# Fitting a nanobody to a fimbrial chaperone

The surface covered by this nanobody (VHH) is a patch of beta strands and adjoining loops on the fimbrial biogenesis chaperone of *Burkholderia glumae*. It mixes nonpolar side chains with polar and charged ones, and all three of the binder's recognition loops, CDR1, CDR2 and CDR3, reach it.

Target sequence: MAARSSVGTSSDELCRVFELASKGTSADAPSQIHWRLIRAAGKQTLEGHNPTQYYISLVDVTLLSGPHKATADGGMIGPGETHAFPLSGEEIEAAGAKVHYTTVNDYGAFVDGETPVLPSGAALLK

Starting binder sequence: QVQLQESGGGLEQAGDSLRLSCAASGLNFKYYPMGWFRQAPGKEREFVAYIGVSGSSTYYTNSVKGRFTISRDNAKNTVYLQMNSLKPEDTAVYYCARRELPRSPNRAETYDYWGQGTQVTVSS

Predicted starting complex, target first:
Amino acid sequence: MAARSSVGTSSDELCRVFELASKGTSADAPSQIHWRLIRAAGKQTLEGHNPTQYYISLVDVTLLSGPHKATADGGMIGPGETHAFPLSGEEIEAAGAKVHYTTVNDYGAFVDGETPVLPSGAALLK
Amino acid sequence: QVQLQESGGGLEQAGDSLRLSCAASGLNFKYYPMGWFRQAPGKEREFVAYIGVSGSSTYYTNSVKGRFTISRDNAKNTVYLQMNSLKPEDTAVYYCARRELPRSPNRAETYDYWGQGTQVTVSS
Repeated sequence: MAARSSVGTSSDELCRVFELASKGTSADAPSQIHWRLIRAAGKQTLEGHNPTQYYISLVDVTLLSGPHKATADGGMIGPGETHAFPLSGEEIEAAGAKVHYTTVNDYGAFVDGETPVLPSGAALLK
Repeated sequence: QVQLQESGGGLEQAGDSLRLSCAASGLNFKYYPMGWFRQAPGKEREFVAYIGVSGSSTYYTNSVKGRFTISRDNAKNTVYLQMNSLKPEDTAVYYCARRELPRSPNRAETYDYWGQGTQVTVSS
């Protein structure tokens, strides 16, 4: 496999080079997922769109609004894909809600993050 | 009140199998991920296994992967740990726990309710 030779390259760029060479995920990719809450007939589903070129493995996702929460089993979201995460728990309003996610990195470690949910009615990103 | 009760522990020989059960009382069991932890004498409590709310997402500590299987039955409010190919190193008190905080599932502080524990002893 290719040796690293970049001088002055940022640590983010070096991580991307390693991910491509190893076919793993980038450390920055999970924070770039776009989350949208879909509500229909008493059911709640989070849709997560992965705009990056990396596969993202999620252990779980939790929709949070103050003291209220709903949780879904995780899954893998491929590059450019949208994945549906059916929620179990309290009914949550999208305004002001955020998603906590836990990922598994290429070394098998758990990494946590948080991202605001897109405003109600926002179109899913492709 | 949420209560968790483990059962199924005992004395086993190396290579044996054992199934632990964790019965949950209280409402909304199906809304919570669950975990198994264990604590050997003189050691910190350590993560063993995690299961998501529907049972489709599971994770294991490396030393038990391939030997232990976590599962759940939401209709019976029960979590299981099937322990195959037991080793003396598996000797510990095993605790079932309900995950409350949405952070890394291997950290004990993310769990709000714990069972009393069930002793598993594996002799060589």

Residues are numbered sequentially along each chain, without an antibody numbering scheme. All structures here are predicted, and every binding outcome is computed from them rather than measured.

At the start, CDR1 rests against target Thr71, Ser88 and Gly89. CDR2 gathers around target Asp73 and extends to Val59, Asp60 and Phe110, while CDR3 spans a region that includes target Lys69, His100, Phe110 and Asp112. Each variant is built on the baseline, meaning the best design so far, and is compared with it.

## 1. Arg99Lys

Does the Arg99Lys variant enhance predicted binding to the target?

Result: Yes, predicted binding improves, and Lys99 enters the baseline.

In CDR3, Arg99 forms a salt bridge with target Asp60. The shorter lysine keeps the positive charge but only grazes that aspartate, while binder Lys30 gains a backbone hydrogen bond to target Ser88. A small shift in how the binder sits may be responsible, since the weaker local contact does not explain the gain.

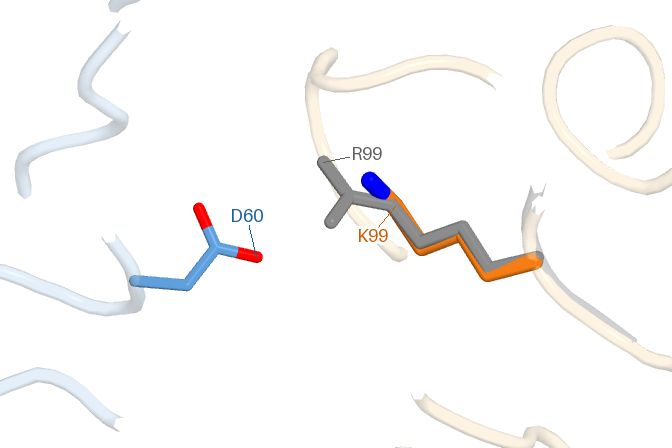
Arg99Lys near target Asp60, with the old binder laid onto the new pose; in close-ups, the old side chain is gray, the new one orange and target residues blue. Throughout, dashed lines are the polar contacts of just the one model drawn; some don't hold up in repeat predictions, and the text doesn't count them.

## 2. Pro102Ile

Which direction does predicted binding move with Pro102Ile?

Result: Sharply downward, so the baseline keeps proline.

Pro102 in CDR3 lies against target Thr62, Leu64 and His100 and makes a backbone hydrogen bond to that histidine. Isoleucine retains these contacts, although binder Lys30 loses its bond to target Ser88. The contacts say little about so large a drop; proline's ring may hold the loop in a shape that isoleucine supports poorly.

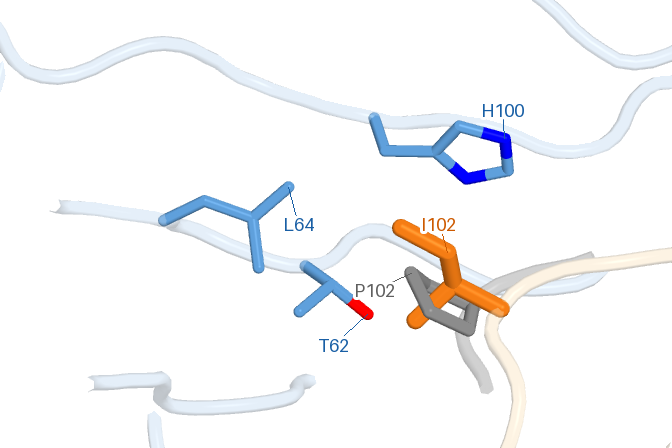
Pro102Ile beside target Thr62, Leu64 and His100.

## 3. Tyr59Phe

Were the binder to carry Tyr59Phe, how would it fare relative to the baseline?

Result: It is predicted to be on par, and Tyr59 stays.

Either aromatic ring at this CDR2 position sits against target Val59, Val104 and Phe110. Phenylalanine lacks only the hydroxyl group, which suggests that the hydroxyl adds little on this nonpolar patch.

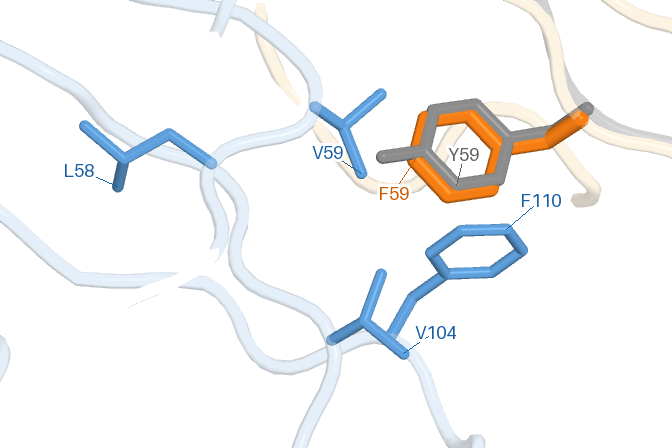
Tyr59Phe with target Leu58, Val59, Val104 and Phe110.

## 4. Tyr50Phe and Pro102Glu

Up, down or flat: where is predicted binding after Tyr50Phe and Pro102Glu?

Result: Far down, and neither substitution is kept.

In CDR2, Phe50 still touches target Val59 and Asp60 but cannot make tyrosine's hydrogen bond to the aspartate. In CDR3, Glu102 preserves proline's contacts and adds a salt bridge to target Lys69. Binder Lys30 loses its bond to target Ser88. The missing hydroxyl, the missing proline ring or both may outweigh the new charge pair, but this variant cannot separate them.

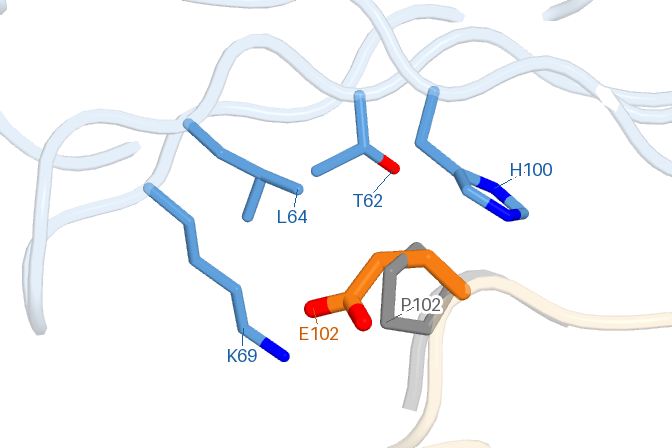
Pro102Glu with target Thr62, Leu64, Lys69 and His100.

## 5. Pro105Gly

Does the Pro105Gly variant enhance modelled binding?

Result: No, modelled binding falls greatly, and Pro105 remains.

This CDR3 proline nestles against target Val59 and Phe110. Glycine removes its nonpolar ring and frees the backbone, so both packing and loop shape may suffer. The variant cannot be placed reliably on the target, leaving its contacts unknown.

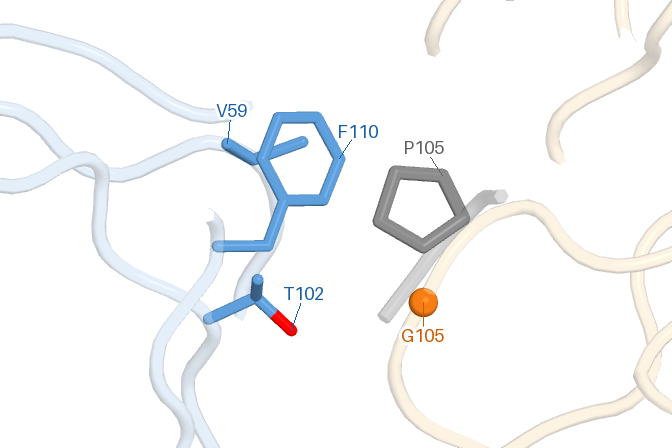
Pro105Gly with target Val59, Thr102 and Phe110.

## 6. Glu100Asp

Which way does computed binding move with Glu100Asp?

Result: It stays about flat, and the baseline retains Glu100.

Both acids at this CDR3 position form a salt bridge and a backbone hydrogen bond with target Lys69. Aspartate is one methylene shorter, a difference that the long, flexible lysine can probably accommodate.

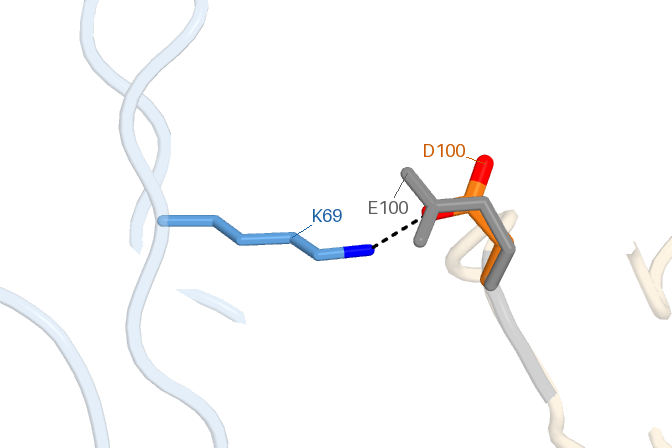
Glu100Asp beside target Lys69.

## 7. Ser57Pro

How would a binder carrying Ser57Pro fare against the baseline?

Result: It is predicted to fare far worse, so Ser57 stays.

Ser57 in CDR2 hydrogen-bonds to the backbone of target Val59 and makes a backbone hydrogen bond with target Asp73. Proline makes neither bond and simply leans on target Val59 and Gly74. Binder Lys30 and Tyr31 also lose their hold on the target's Ser88–Gly89 loop. With no hydroxyl or backbone NH to offer, proline plausibly disrupts the polar network enough to shift CDR1 too.

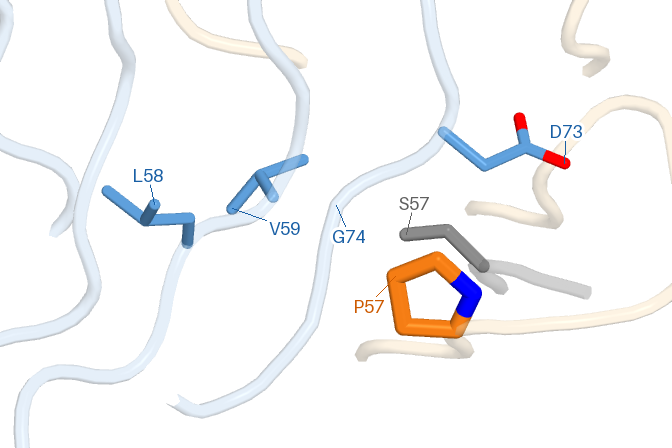
Ser57Pro with target Leu58, Val59, Asp73 and Gly74.

## 8. Ala108Glu

Is predicted binding up, down or flat after Ala108Glu?

Result: Essentially flat, leaving the baseline unchanged.

Neither alanine nor glutamate at this CDR3 position makes lasting contact with the target. The added negative charge apparently finds little to attract or repel.

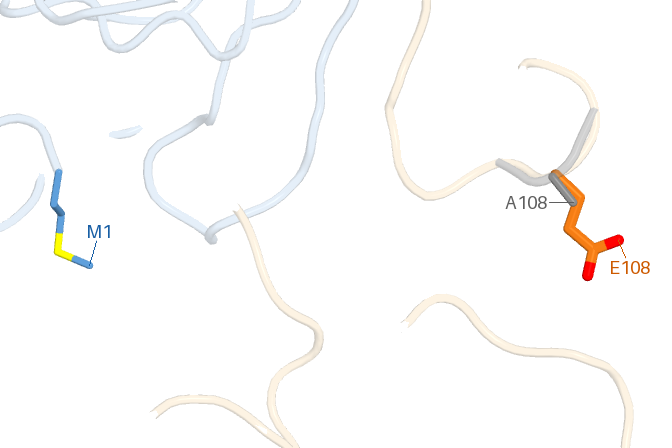
Ala108Glu, with target Met1 drawn.

## 9. Arg103Tyr

Does the Arg103Tyr variant enhance predicted binding?

Result: No, predicted binding is about the same, and tyrosine is not adopted.

Arg103 in CDR3 hydrogen-bonds to target His100 and lies against target Asp112. Tyrosine touches both without the hydrogen bond. Binder Pro102 gains a backbone hydrogen bond to target Thr102, while binder Lys30 loses its bond to target Ser88. These changes may offset one another, or each may matter little.

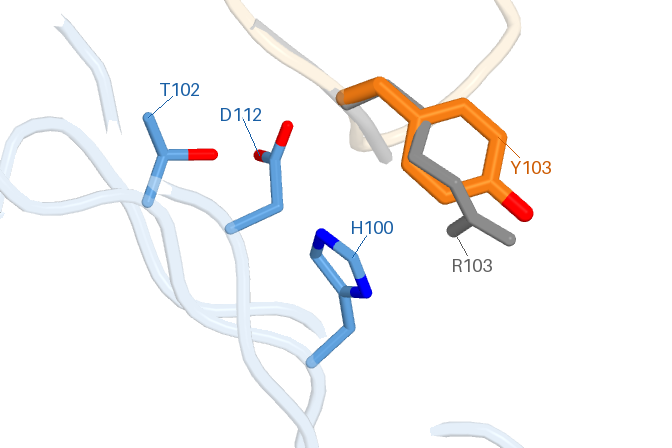
Arg103Tyr with target His100, Thr102 and Asp112.

## 10. Ser56Lys and Ser57Gly

Which direction does modelled binding move with Ser56Lys and Ser57Gly?

Result: Steeply downward, so both serines stay.

These CDR2 serines both hydrogen-bond with target Asp73. Lys56 merely rests against it, forming no salt bridge despite the opposite charge, and Gly57 has no persistent target contact. Backbone hydrogen bonds also disappear between binder Gly55 and target Asp73, and between binder Lys30 and target Ser88. The broken network around the aspartate is the likely cause, though neither substitution can be blamed alone.

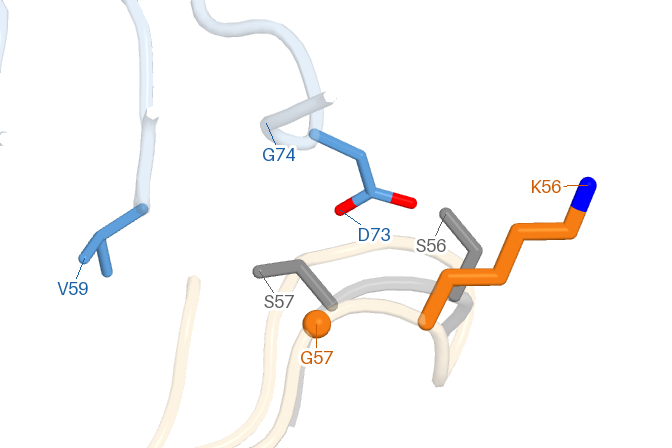
Ser56Lys and Ser57Gly with target Val59, Asp73 and Gly74.

## 11. Gly52His

Were the binder to carry Gly52His, how would it compare with the baseline?

Result: It is expected to bind far worse, and Gly52 is retained.

Gly52 in CDR2 only brushes target Asp73. The histidine variant yields no trustworthy placement, so its contacts cannot explain the result. One possibility is that a ring has no room here; another is that the loop needs glycine's backbone freedom.

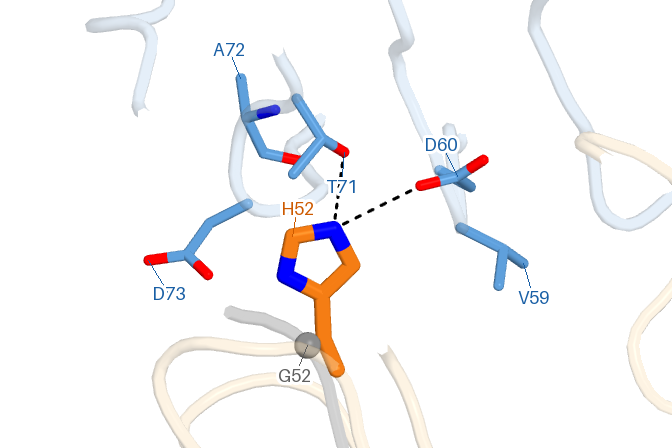
Gly52His with target Val59, Asp60, Thr71, Ala72 and Asp73.

## 12. Arg103His

Up, down or flat: where is computed binding after Arg103His?

Result: About flat, so the baseline stands.

Histidine stays against target Asp112 but gives up arginine's hydrogen bond to target His100. As in the tyrosine variant, binder Pro102 gains a backbone hydrogen bond to target Thr102. Together, these variants suggest that arginine's particular chemistry is dispensable here.

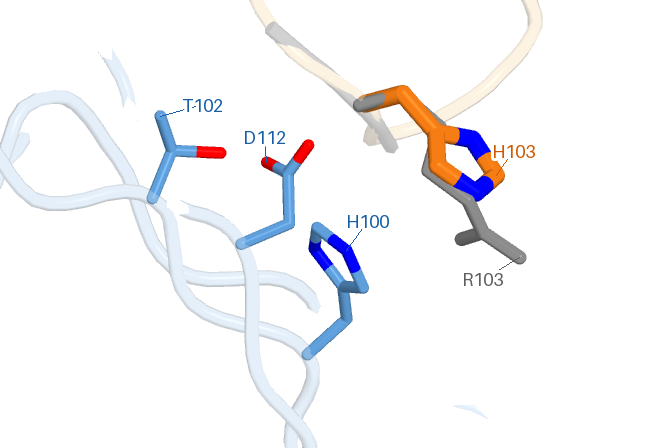
Arg103His with target His100, Thr102 and Asp112.

## 13. Pro102Leu

Does the Pro102Leu variant enhance predicted binding?

Result: No, it greatly reduces predicted binding, and proline stays.

Leucine still covers target Thr62, Leu64 and His100, but the backbone hydrogen bond moves from target His100 to Thr102. In CDR1, Lys30 loses its bond to target Ser88, and Tyr31 leaves target Gly89. Isoleucine and leucine both supply nonpolar bulk and both fare badly, which points toward proline's backbone constraint as the useful feature.

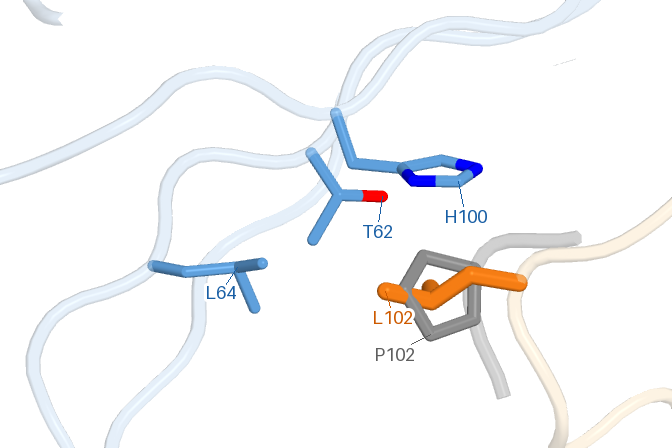
Pro102Leu beside target Thr62, Leu64 and His100.

## 14. Arg103Gly

Which way does predicted binding move with Arg103Gly?

Result: Upward, and Gly103 joins the baseline.

Glycine gives up arginine's hydrogen bond and packing, and only skims target His100, Thr102 and Asp112. The contacts do not account for the improvement. Since arginine, tyrosine and histidine perform alike, removing bulk or allowing different backbone angles may help neighboring CDR3 residues settle.

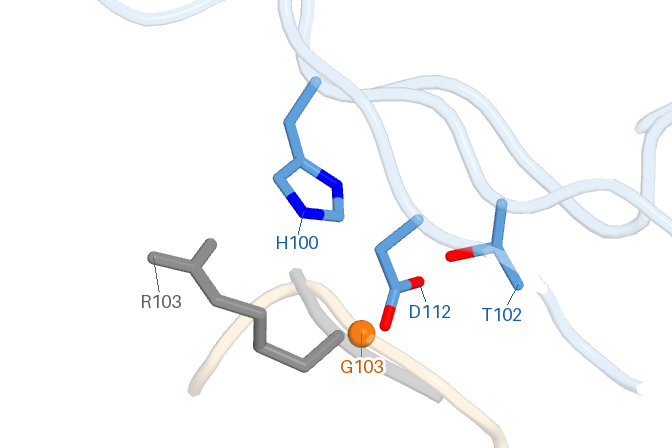
Arg103Gly with target His100, Thr102 and Asp112.

## 15. Ser54Arg and Thr110Ile

How would a binder carrying Ser54Arg and Thr110Ile fare relative to the baseline?

Result: It is predicted to fare better, and both substitutions are carried forward.

In CDR2, Arg54 loses serine's side-chain hydrogen bond to target Asp73 but keeps the backbone one. Its longer side chain lies along target Pro86 and hydrogen-bonds to that residue's backbone and to target Ser88. Binder position 110 in CDR3 makes no stable target contact with either side chain. Elsewhere, binder Lys99 gains a salt bridge to target Asp60, and binder Lys30 loses its bond to target Ser88. Arginine's reach is a plausible explanation, but neither substitution is tested alone.

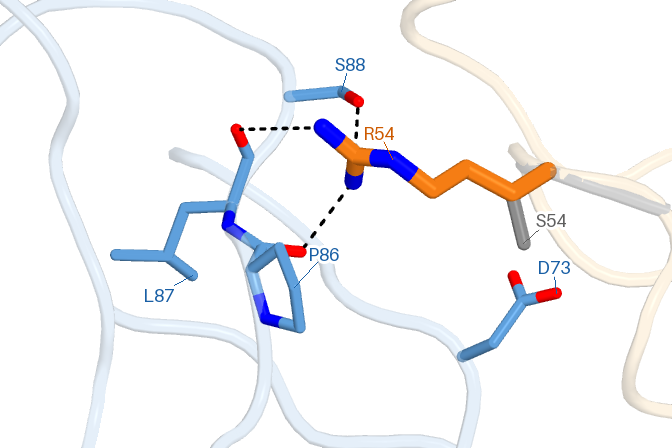
Ser54Arg with target Asp73, Pro86, Leu87 and Ser88.

## 16. Pro105Asn and Asn106Ile

Is modelled binding up, down or flat after Pro105Asn and Asn106Ile?

Result: Far down, and the pair is discarded.

In CDR3, Asn105 scarcely reaches target Val59 and Phe110, where proline fits closely. Ile106 touches target Phe110, as asparagine does. CDR2 also loosens: Tyr50 leaves target Val59, Tyr59 leaves target Val104, and Arg54 loses its bond to target Ser88. Together with Pro105Gly, this suggests a need for the proline, though Ile106 may contribute to the loss.

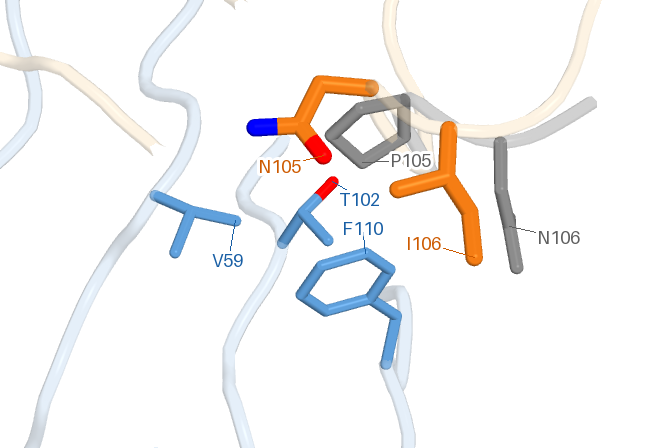
Pro105Asn and Asn106Ile with target Val59, Thr102 and Phe110.

## 17. Ser57Gln and Gly103Arg

Does the variant with Ser57Gln and Gly103Arg enhance predicted binding?

Result: No, it reduces predicted binding, and neither substitution is kept.

Gln57 touches target Asp73 and Gly74 but lacks serine's hydrogen bonds, perhaps because it is too long. The restored Arg103 makes only glancing contact with target Thr102 and Asp112, and binder Val53 loses contact with target Ser88. The variant both thins the CDR2 network and reverses an earlier gain, so either substitution could be responsible.

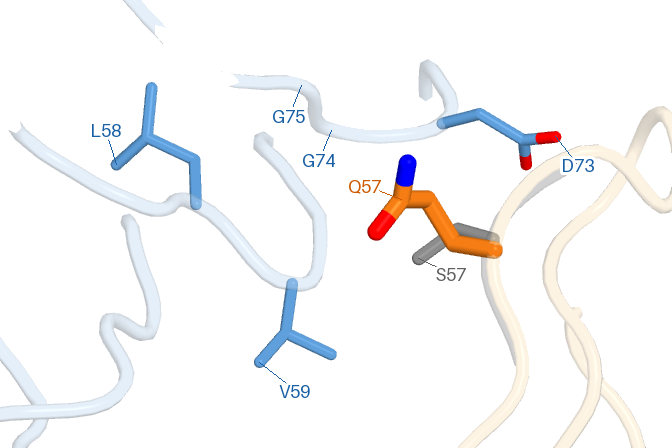
Ser57Gln with target Leu58, Val59, Asp73, Gly74 and Gly75.

## The final design

The best design is variant 15, which carries Ser54Arg, Arg99Lys, Arg103Gly and Thr110Ile. It is predicted to bind far better than the starting nanobody, and its interface is modelled with confidence.

Final binder sequence: QVQLQESGGGLEQAGDSLRLSCAASGLNFKYYPMGWFRQAPGKEREFVAYIGVRGSSTYYTNSVKGRFTISRDNAKNTVYLQMNSLKPEDTAVYYCARKELPGSPNRAEIYDYWGQGTQVTVSS

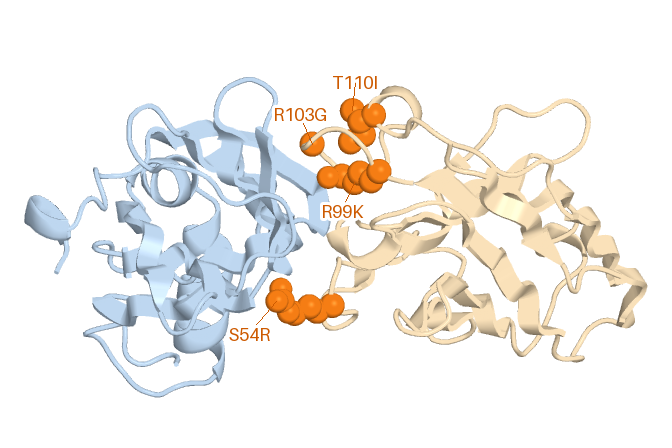
The whole final complex, with the target pale blue, the binder pale orange and side chains that differ from the start shown as orange spheres.

## What this target wants from a binder

Around target Asp73, the predictions favor a CDR2 that hydrogen-bonds through binder residues 53 to 57, with glycine at 52 and small hydroxyl side chains at 56 and especially 57. A long hydrogen-bond donor, Arg54, extends this network to target Pro86 and Ser88, although its benefit is seen only together with binder Ile110.

On the nonpolar patches, the predictions favor rings. Binder position 59 accepts tyrosine or phenylalanine against target Val59, Val104 and Phe110. Binder Pro102 covers target Thr62, Leu64 and His100, and binder Pro105 covers target Val59 and Phe110. Between these prolines, glycine at 103 does better than the larger residues tried.

The favored design also matches the target's charged groups. Binder Lys99 and the Tyr50 hydroxyl meet target Asp60, binder Ser104 hydrogen-bonds to target Asp112, and either acid at binder position 100 pairs with target Lys69.

The predictions argue against replacing either CDR3 proline, adding bulk at binder position 52, or giving up the hydrogen bonds of binder Ser57. They favor preserving these features even when a replacement appears to touch the same target residues.